Side-chain changes in a minibinder modelled against a fungal Ecp2 domain protein

Target, an Ecp2 effector protein domain-containing protein from Sordariomycetes: MVPLSLSTIAVLASSSLVMAMPAPASNDNGAEAFSWENWVEGIIADPNGNHLSPEDAVEASKAAEAKRSLETRDASCRGDDVAEKSAYVPDAVACINQLASYGDKACKANSAVTVMCKIGGAQITAVVPGGRYPTSDTCQNMARAAGKIMDKCTRADQTVNGADYSFGNGNIAIQLSAPTDD

Starting binder, 64 residues: MSDKTRKRLKAFLKEFKKYAERIDELNAKGINVSHLMDEAADFAIYSGFYHIFVDFLKEFVKNN

The predicted pose of the binder on its target:
């Protein structure tokens, strides 16, 4: 019986990449097409890495907004035209940055409506409609959901209001809005 | 508010009222409403009026 360790010949194949063809040009347009989801994923993947600051991310989103179709943004957010219930975008971004930076730490929803972040003119709220609290998801999953809301619902006047399910927990929806009084 | 949003809101509220009345009816009978709450929430998310559902949920919890 021949030992399969002779197939270590495969080691030699991996060493033949001395002059591999250059990677395709870095023009895959993901770098030009700003999205809040991608910005959040960058923070999650490497919290100490080089990421656009919240302020620079807001500016990048304005440039991308000028190029996107407005029809797509209307689908799930059209009822949120009332500015006084809408979050101020720079403060929403500060909340998202905070949650994304926590990574896979547990963000607990201890009641039907639990405030996860409140900064200035923005609030991120975990909502458990079915009464199955206490429950939790990772803070990064809540940030991911908020990033999707930002992509769908951000308006040219620097306001945002919307909701989406948290990625890891079907019992939790994330609301992004103006601060609430309770 | 745009005319399109006003029409969508009116249609939403007509259907959402049915959810709210049914939830209150079942709750008054002591029947579990979790599934219906989930359905109402889902409807509100896809309709773009989740803040209205959240206000309803807060009031429901406050009174129960």
């Amino acid at each position: 019986m021949v030992p399969l360790s002779l197939s270590t010949i495969a080691v030699l194949a991996s060493s033949s990449l001395v002059m591999a063809m250059p990677a395709p040009a870095s023009n895959d347009n993901g770098a030009e097409a700003f999205s809040w989801e991608n910005w959040v994923e960058g923070i999650i993947a490497d919290p100490n890495g080089n990421h656009l600051s919240p302020e620079d991310a807001v500016e990048a989103s304005k440039a991308a907004e000028a190029k996107r179709s407005l029809e797509t943004r209307d689908a799930s957010c059209r009822g949120d035209d009332v500015a006084e219930k809408s979050a101020y975008v720079p403060d929403a971004v500060a909340c998202i940055n905070q949650l994304a930076s926590y990574g896979d730490k547990a963000c607990k929803a201890n009641s039907a409506v639990t405030v996860m972040c409140k900064i200035g003119g923005a609030q991120i709220t975990a909502v458990v409609p079915g009464g199955r609290y206490p429950t939790s998801d990772t803070c990064q999953n809540m940030a991911r959901a908020a990033g999707k809301i930002m992509d769908k619902c951000t308006r040219a006047d620097q306001t945002v209001n919307g909701a989406d399910y948290s990625f890891g927990n079907g019992n939790i929806a994330i609301q992004l809005s103006a601060p609430t009084d309770d | 508010m745009s005319d399109k949003t006003r029409k969508r809101l009116k249609a939403f509220l007509k259907e959402f009222k049915k959810y709210a009345e049914r939830i209150d009816e079942l709750n008054a009978k002591g029947i579990n409403v979790s599934h219906l709450m989930d359905e109402a929430a889902d409807f509100a998310i896809y309709s773009g009026f989740y803040h209205i559902f959240v206000d309803f949920l807060k009031e429901f919890v406050k009174n129960n």

The site combines target strand residues, including Val127, Ala163, Tyr165, Ala173 and Gln175, with loops around Ala75 to Asp80 and Val128 to Tyr133. The binder meets it mainly through its second and third helices. All structures and binding effects described here are computed predictions, not measurements. Each mutant is compared with the parent sequence, meaning the best design up to that point.

The first mutant changes binder serine 34 to tyrosine and leucine 57 to phenylalanine. Ser34, in helix 2, hydrogen-bonds to the backbone of target Gly130, and Leu57, in helix 3, touches target Ala112. Predicted binding is essentially unchanged, and the parent stays. Phe57 reaches further, to target Val127, Val128 and Pro129, while Tyr34 lies against Gly130 and Gly131 without the hydrogen bond, so the effects may offset each other.

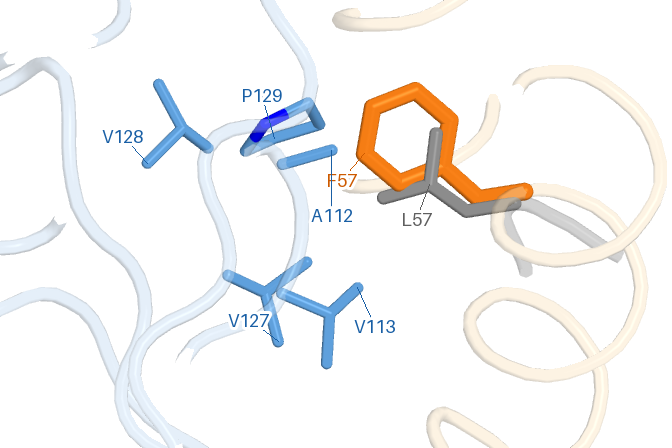
Leucine 57 to phenylalanine near target Ala112, Val127 and Pro129, with the old side chain gray, the new one orange and target residues blue. The close-ups each come from a single predicted structure, whose polar contacts are dashed; only those that persist from model to model count as bonds in the text.

Binder Ile45, in helix 2, rests against target Ala163 and Tyr165. Changing isoleucine 45 to arginine gives a large predicted loss. The mutant cannot be placed reliably on the target, plausibly because a long, charged side chain suits this nonpolar patch poorly.

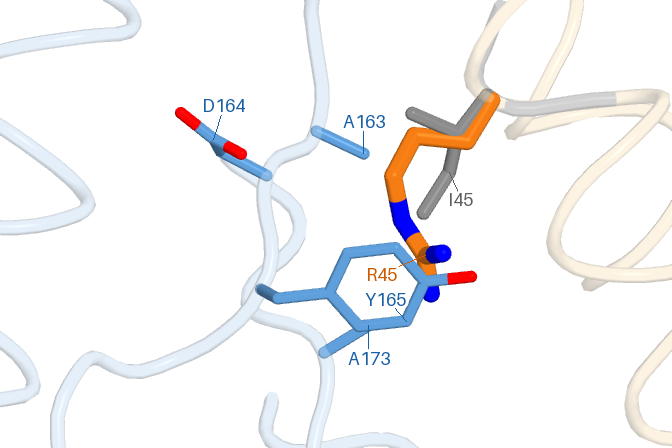
Isoleucine 45 to arginine, overlaid on the parent's pose, near target Ala163 and Tyr165.

Another mutant changes isoleucine 45 to phenylalanine, opposite the same two target residues. Predicted binding is greatly reduced, and no dependable binding geometry emerges. Hydrophobicity alone seems insufficient here, and the size and shape of isoleucine probably matter.

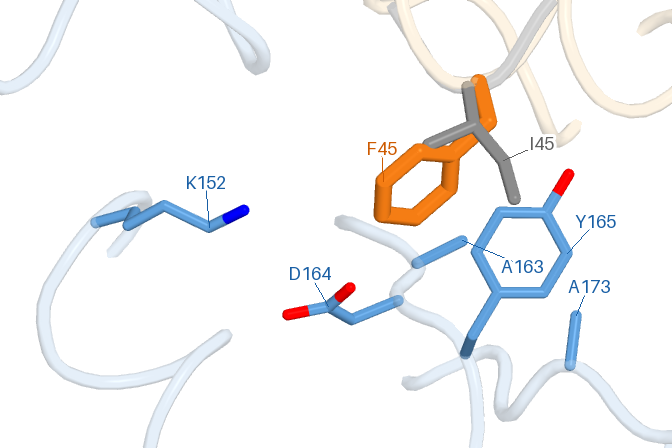
Isoleucine 45 to phenylalanine, overlaid on the parent's pose, near target Ala163 and Tyr165.

One helical turn away, binder Ala41 touches target Pro129. Changing alanine 41 to leucine brings a large predicted gain, and this mutant becomes the parent sequence. Leu41 still contacts Pro129 and may fill the space beside it more fully. Elsewhere, binder Tyr50 leaves target Val127 and Ala173 and hydrogen-bonds to Asn161, while binder Asp38 loses its bond to target Gly130, so the effect may not be purely local.

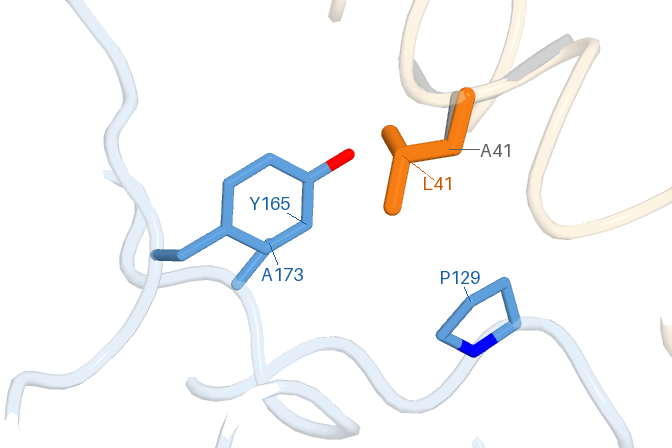
Alanine 41 to leucine, with target Pro129, Tyr165 and Ala173.

Binder Tyr46, in helix 2, only grazes target Ala75, Ser76, Asp164 and Tyr165. With the change of tyrosine 46 to lysine, predicted binding is reduced, and the parent is kept. Lys46 finds no lasting partner, which suggests that the ring's light contacts have some value in this sequence.

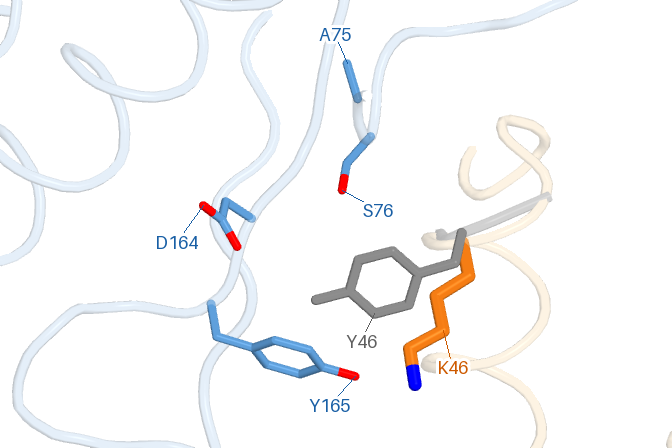
Tyrosine 46 to lysine, with target Ala75, Ser76, Asp164 and Tyr165.

The next mutant pairs threonine 5 to leucine with glycine 48 to tyrosine. Binder Thr5, in helix 1, touches target Asp80, and Gly48, in the loop after helix 2, shares a main-chain hydrogen bond with target Gly79. The result is a large predicted loss, with no trustworthy model of the complex. A bulky ring may prevent the two backbones from approaching, although neither change is tested alone.

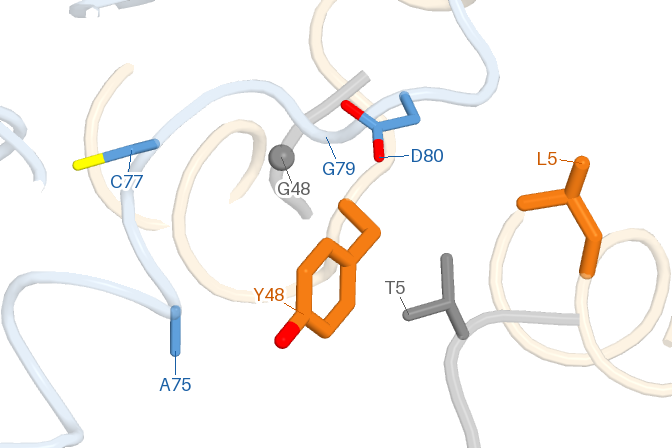
Glycine 48 to tyrosine and threonine 5 to leucine, with target Ala75, Gly79 and Asp80.

In helix 1, binder Lys4 has no persistent contact with the target. Changing lysine 4 to glutamate reduces predicted binding. Glu4 has no such contact either, so direct interactions do not explain the result.

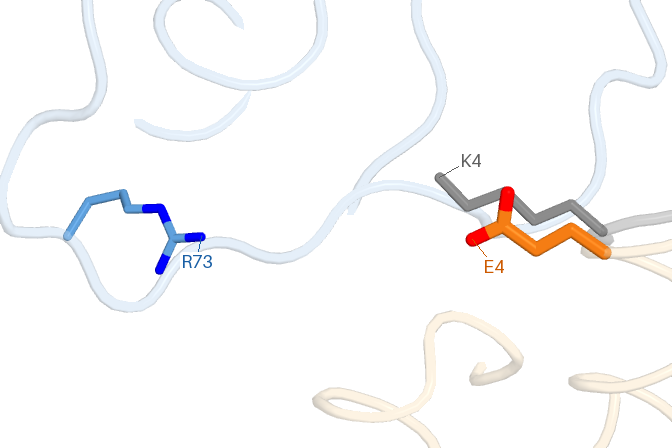
Lysine 4 to glutamate, with target Arg73.

Binder Asp42, in helix 2, hydrogen-bonds to target Tyr165. A large predicted loss follows the change of aspartate 42 to isoleucine. Ile42 still touches Tyr165, but the hydrogen bond is gone, and nonpolar contact appears to be a poor substitute.

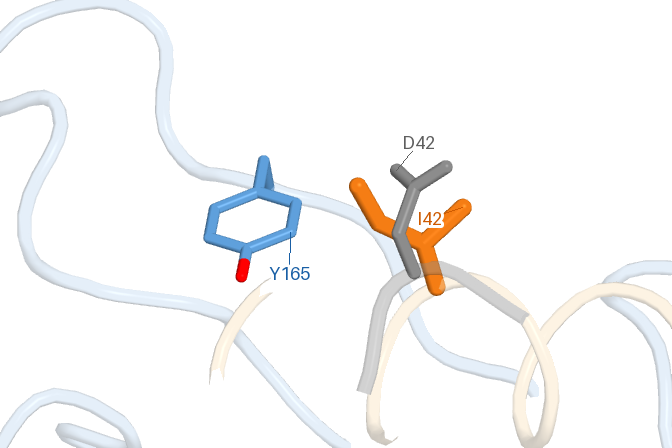
Aspartate 42 to isoleucine, with target Tyr165.

Two neighbours in helix 3 change together, tyrosine 50 to phenylalanine and histidine 51 to phenylalanine. Binder Tyr50 hydrogen-bonds to target Asn161 and touches Gly162, Ala163 and Gln175, while binder His51 lies against target Arg78 and hydrogen-bonds to Asp80. Predicted binding is reduced, and the pair is not kept. On the target, Phe50 retains Ala163 and Gln175, and Phe51 meets Asp80, Lys85, Asn161 and Ser177. Both hydrogen bonds disappear, and either loss could contribute.

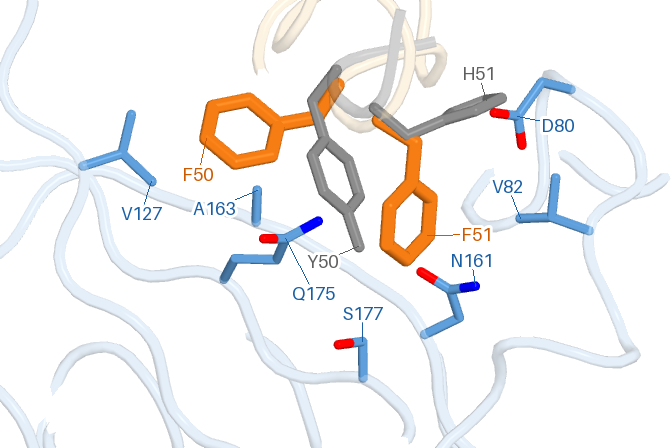
Tyrosine 50 and histidine 51 each to phenylalanine, with target Asp80, Asn161, Ala163 and Gln175.

Aspartate 42 to isoleucine is then combined with isoleucine 45 to tyrosine, replacing two binder residues that contact target Tyr165. Predicted binding falls steeply, and the binder's placement is uncertain. This agrees with the earlier results for isoleucine at position 42 and an aromatic ring at position 45.

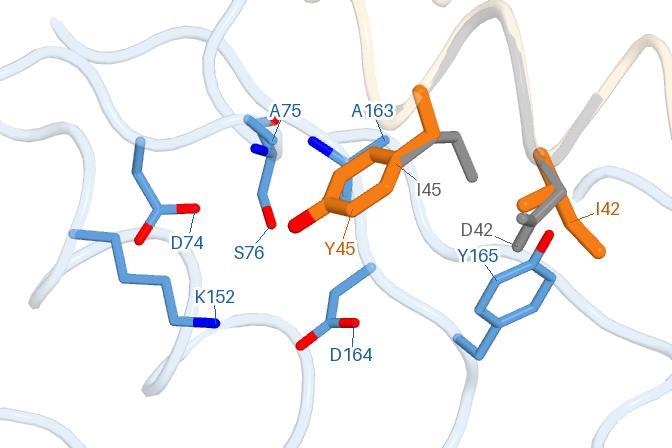
Isoleucine 45 to tyrosine and aspartate 42 to isoleucine, overlaid on the parent's pose, near target Ala163 and Tyr165.

Near the end of helix 3, binder Val61 brushes target Ala112 and Tyr133. Changing valine 61 to phenylalanine causes a large predicted loss. There is no reliable complex to inspect, but this edge of the interface may lack room for a ring.

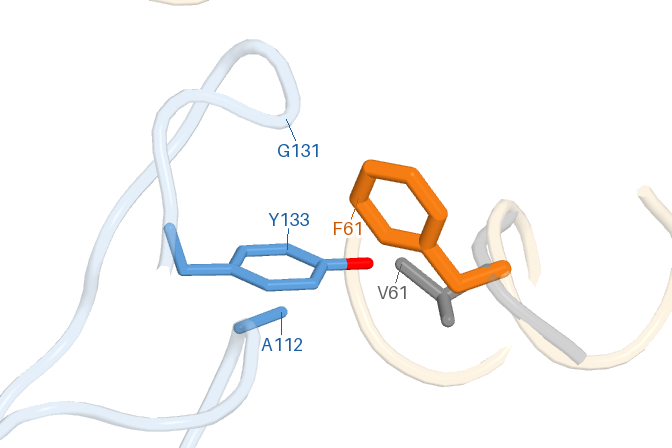
Valine 61 to phenylalanine, with target Ala112, Gly131 and Tyr133.

A further mutant joins tyrosine 46 to lysine with tyrosine 50 to phenylalanine. In the parent, Tyr46 skims the target around Ala75 and Tyr165, and Tyr50 hydrogen-bonds to target Asn161. Predicted binding is improved, and both changes are carried forward alongside Leu41. Phe50 sits against target Val127, Ala163, Ala173 and Gln175, while Lys46 lightly touches Ala75 and Ser76. Binder Arg8 gains a hydrogen bond to the backbone of target Ala75, and binder Leu41 and Phe49 reach target Ala173 and Asp80, respectively. Because Lys46 alone is unfavorable, Phe50 appears to supply the benefit in this pairing, perhaps because a ring without a hydroxyl settles better on the largely nonpolar strands. Its earlier pairing with Phe51 lacks the ring's contacts with Val127 and Ala173, so the surrounding residues seem to matter.

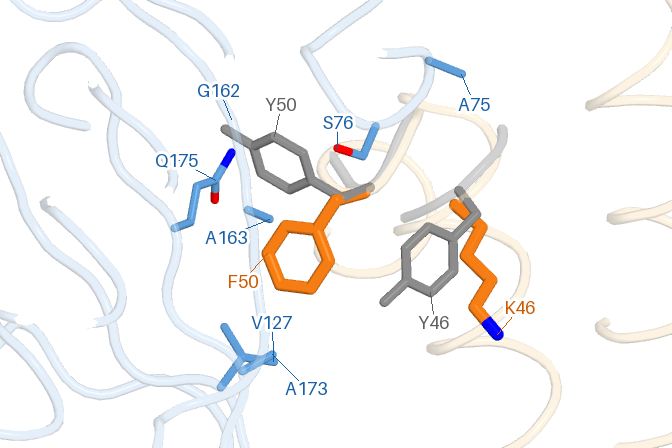
Tyrosine 50 to phenylalanine and tyrosine 46 to lysine, with target Ala75, Val127, Ala163 and Ala173.

Binder His35, in helix 2, has no regular partner on the target. Changing histidine 35 to aspartate leaves predicted binding about the same, and histidine is retained. Asp35 forms a salt bridge with target Arg132, which may add little because binder Asp38 already pairs with that arginine.

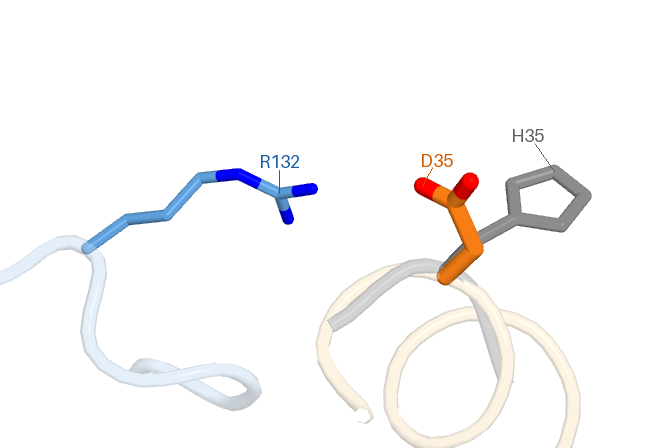
Histidine 35 to aspartate, with target Arg132.

Also in helix 2, serine 34 to glutamine is combined with methionine 37 to aspartate. Binder Ser34 bonds to the backbone of target Gly130, and Met37 leans on target Pro129. Predicted binding is sharply reduced, with no well-defined bound arrangement. Placing a charge against proline's nonpolar ring is a plausible cause, particularly as Ser34 is replaced without net cost in the first mutant, but the two changes are not separated.

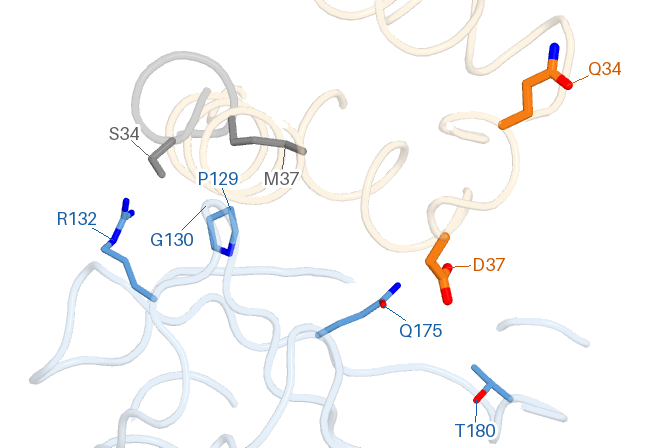
Methionine 37 to aspartate and serine 34 to glutamine, overlaid on the parent's pose, near target Pro129, Gly130 and Arg132.

In the current parent, Leu41 touches target Pro129, Tyr165 and Ala173. Changing leucine 41 to alanine, the starting residue, yields a predicted gain and a new parent sequence. Ala41 contacts only Pro129, but binder Asp38 recovers its hydrogen bond to the backbone of target Gly130. Leucine is thus favored with tyrosines at 46 and 50, and alanine with Lys46 and Phe50. One possibility is that, once Phe50 is seated on the strands, extra bulk at 41 is worth less than the bond it displaces.

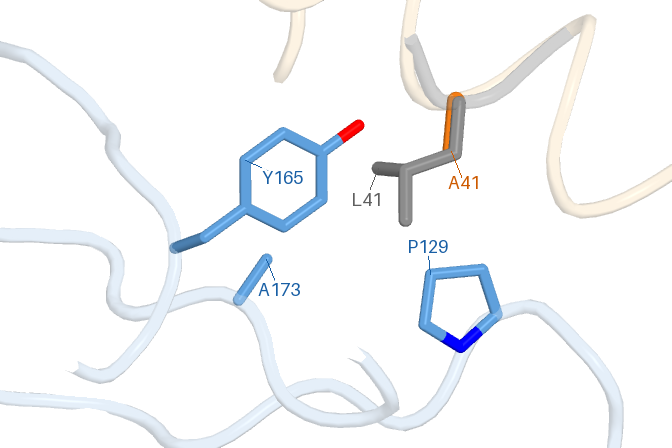
Leucine 41 to alanine, with target Pro129, Tyr165 and Ala173.

Binder Asp42 now both touches and hydrogen-bonds to target Tyr165. With the change of aspartate 42 to serine, predicted binding is about level, and aspartate stays. Ser42 keeps a hydrogen bond to Tyr165, made through the backbone. Set beside the isoleucine result, this suggests that a small polar residue suffices and that negative charge is dispensable.

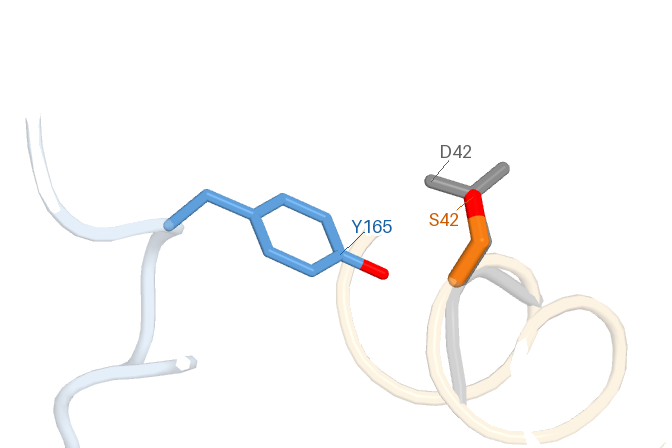
Aspartate 42 to serine, with target Tyr165.

The best design overall is the parent with Ala41 restored, which differs from the start only by tyrosine 46 to lysine and tyrosine 50 to phenylalanine. It shows a large predicted gain over the start, and its interface is modelled with confidence.

Final binder: MSDKTRKRLKAFLKEFKKYAERIDELNAKGINVSHLMDEAADFAIKSGFFHIFVDFLKEFVKNN

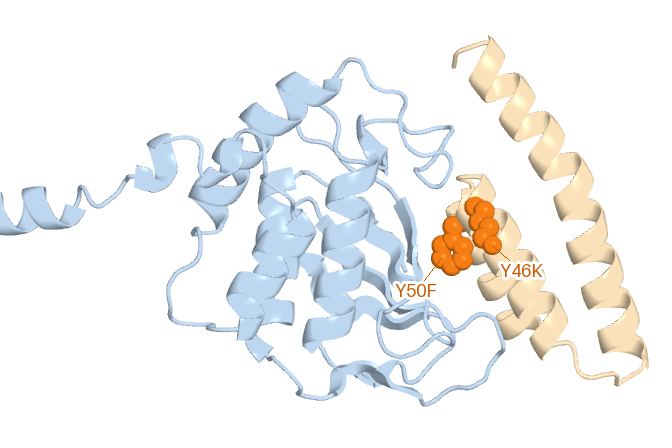
The final complex, with the target pale blue, the binder pale orange and side chains that differ from the start as orange spheres.

The predictions favor a binder with a closely fitted nonpolar center. Ile45 covers target Ala163 and Tyr165, and Phe50, accompanied by Lys46, covers target Val127, Ala163, Ala173 and Gln175. Binder Met37, Ala41 and Phe53 surround target Pro129, with the preferred size at 41 depending on positions 46 and 50. Binder Val54 and Leu57 extend this surface to target Val127 and Ala112.

Around that center, the favored design keeps a small polar residue at 42 for target Tyr165, glycine at 48 against the target backbone, and His51 bonded to target Asp80. Binder Ser34 and Asp38 hold the target's Gly130 loop, and Lys58 pairs with target Asp182, though these three are not tested individually. The predictions disfavor arginine or aromatic rings at 45, isoleucine at 42, phenylalanine at 61 and glutamate at 4. Paired changes also suggest, less firmly, avoiding bulk at 48, negative charge at 37 and phenylalanine at 51.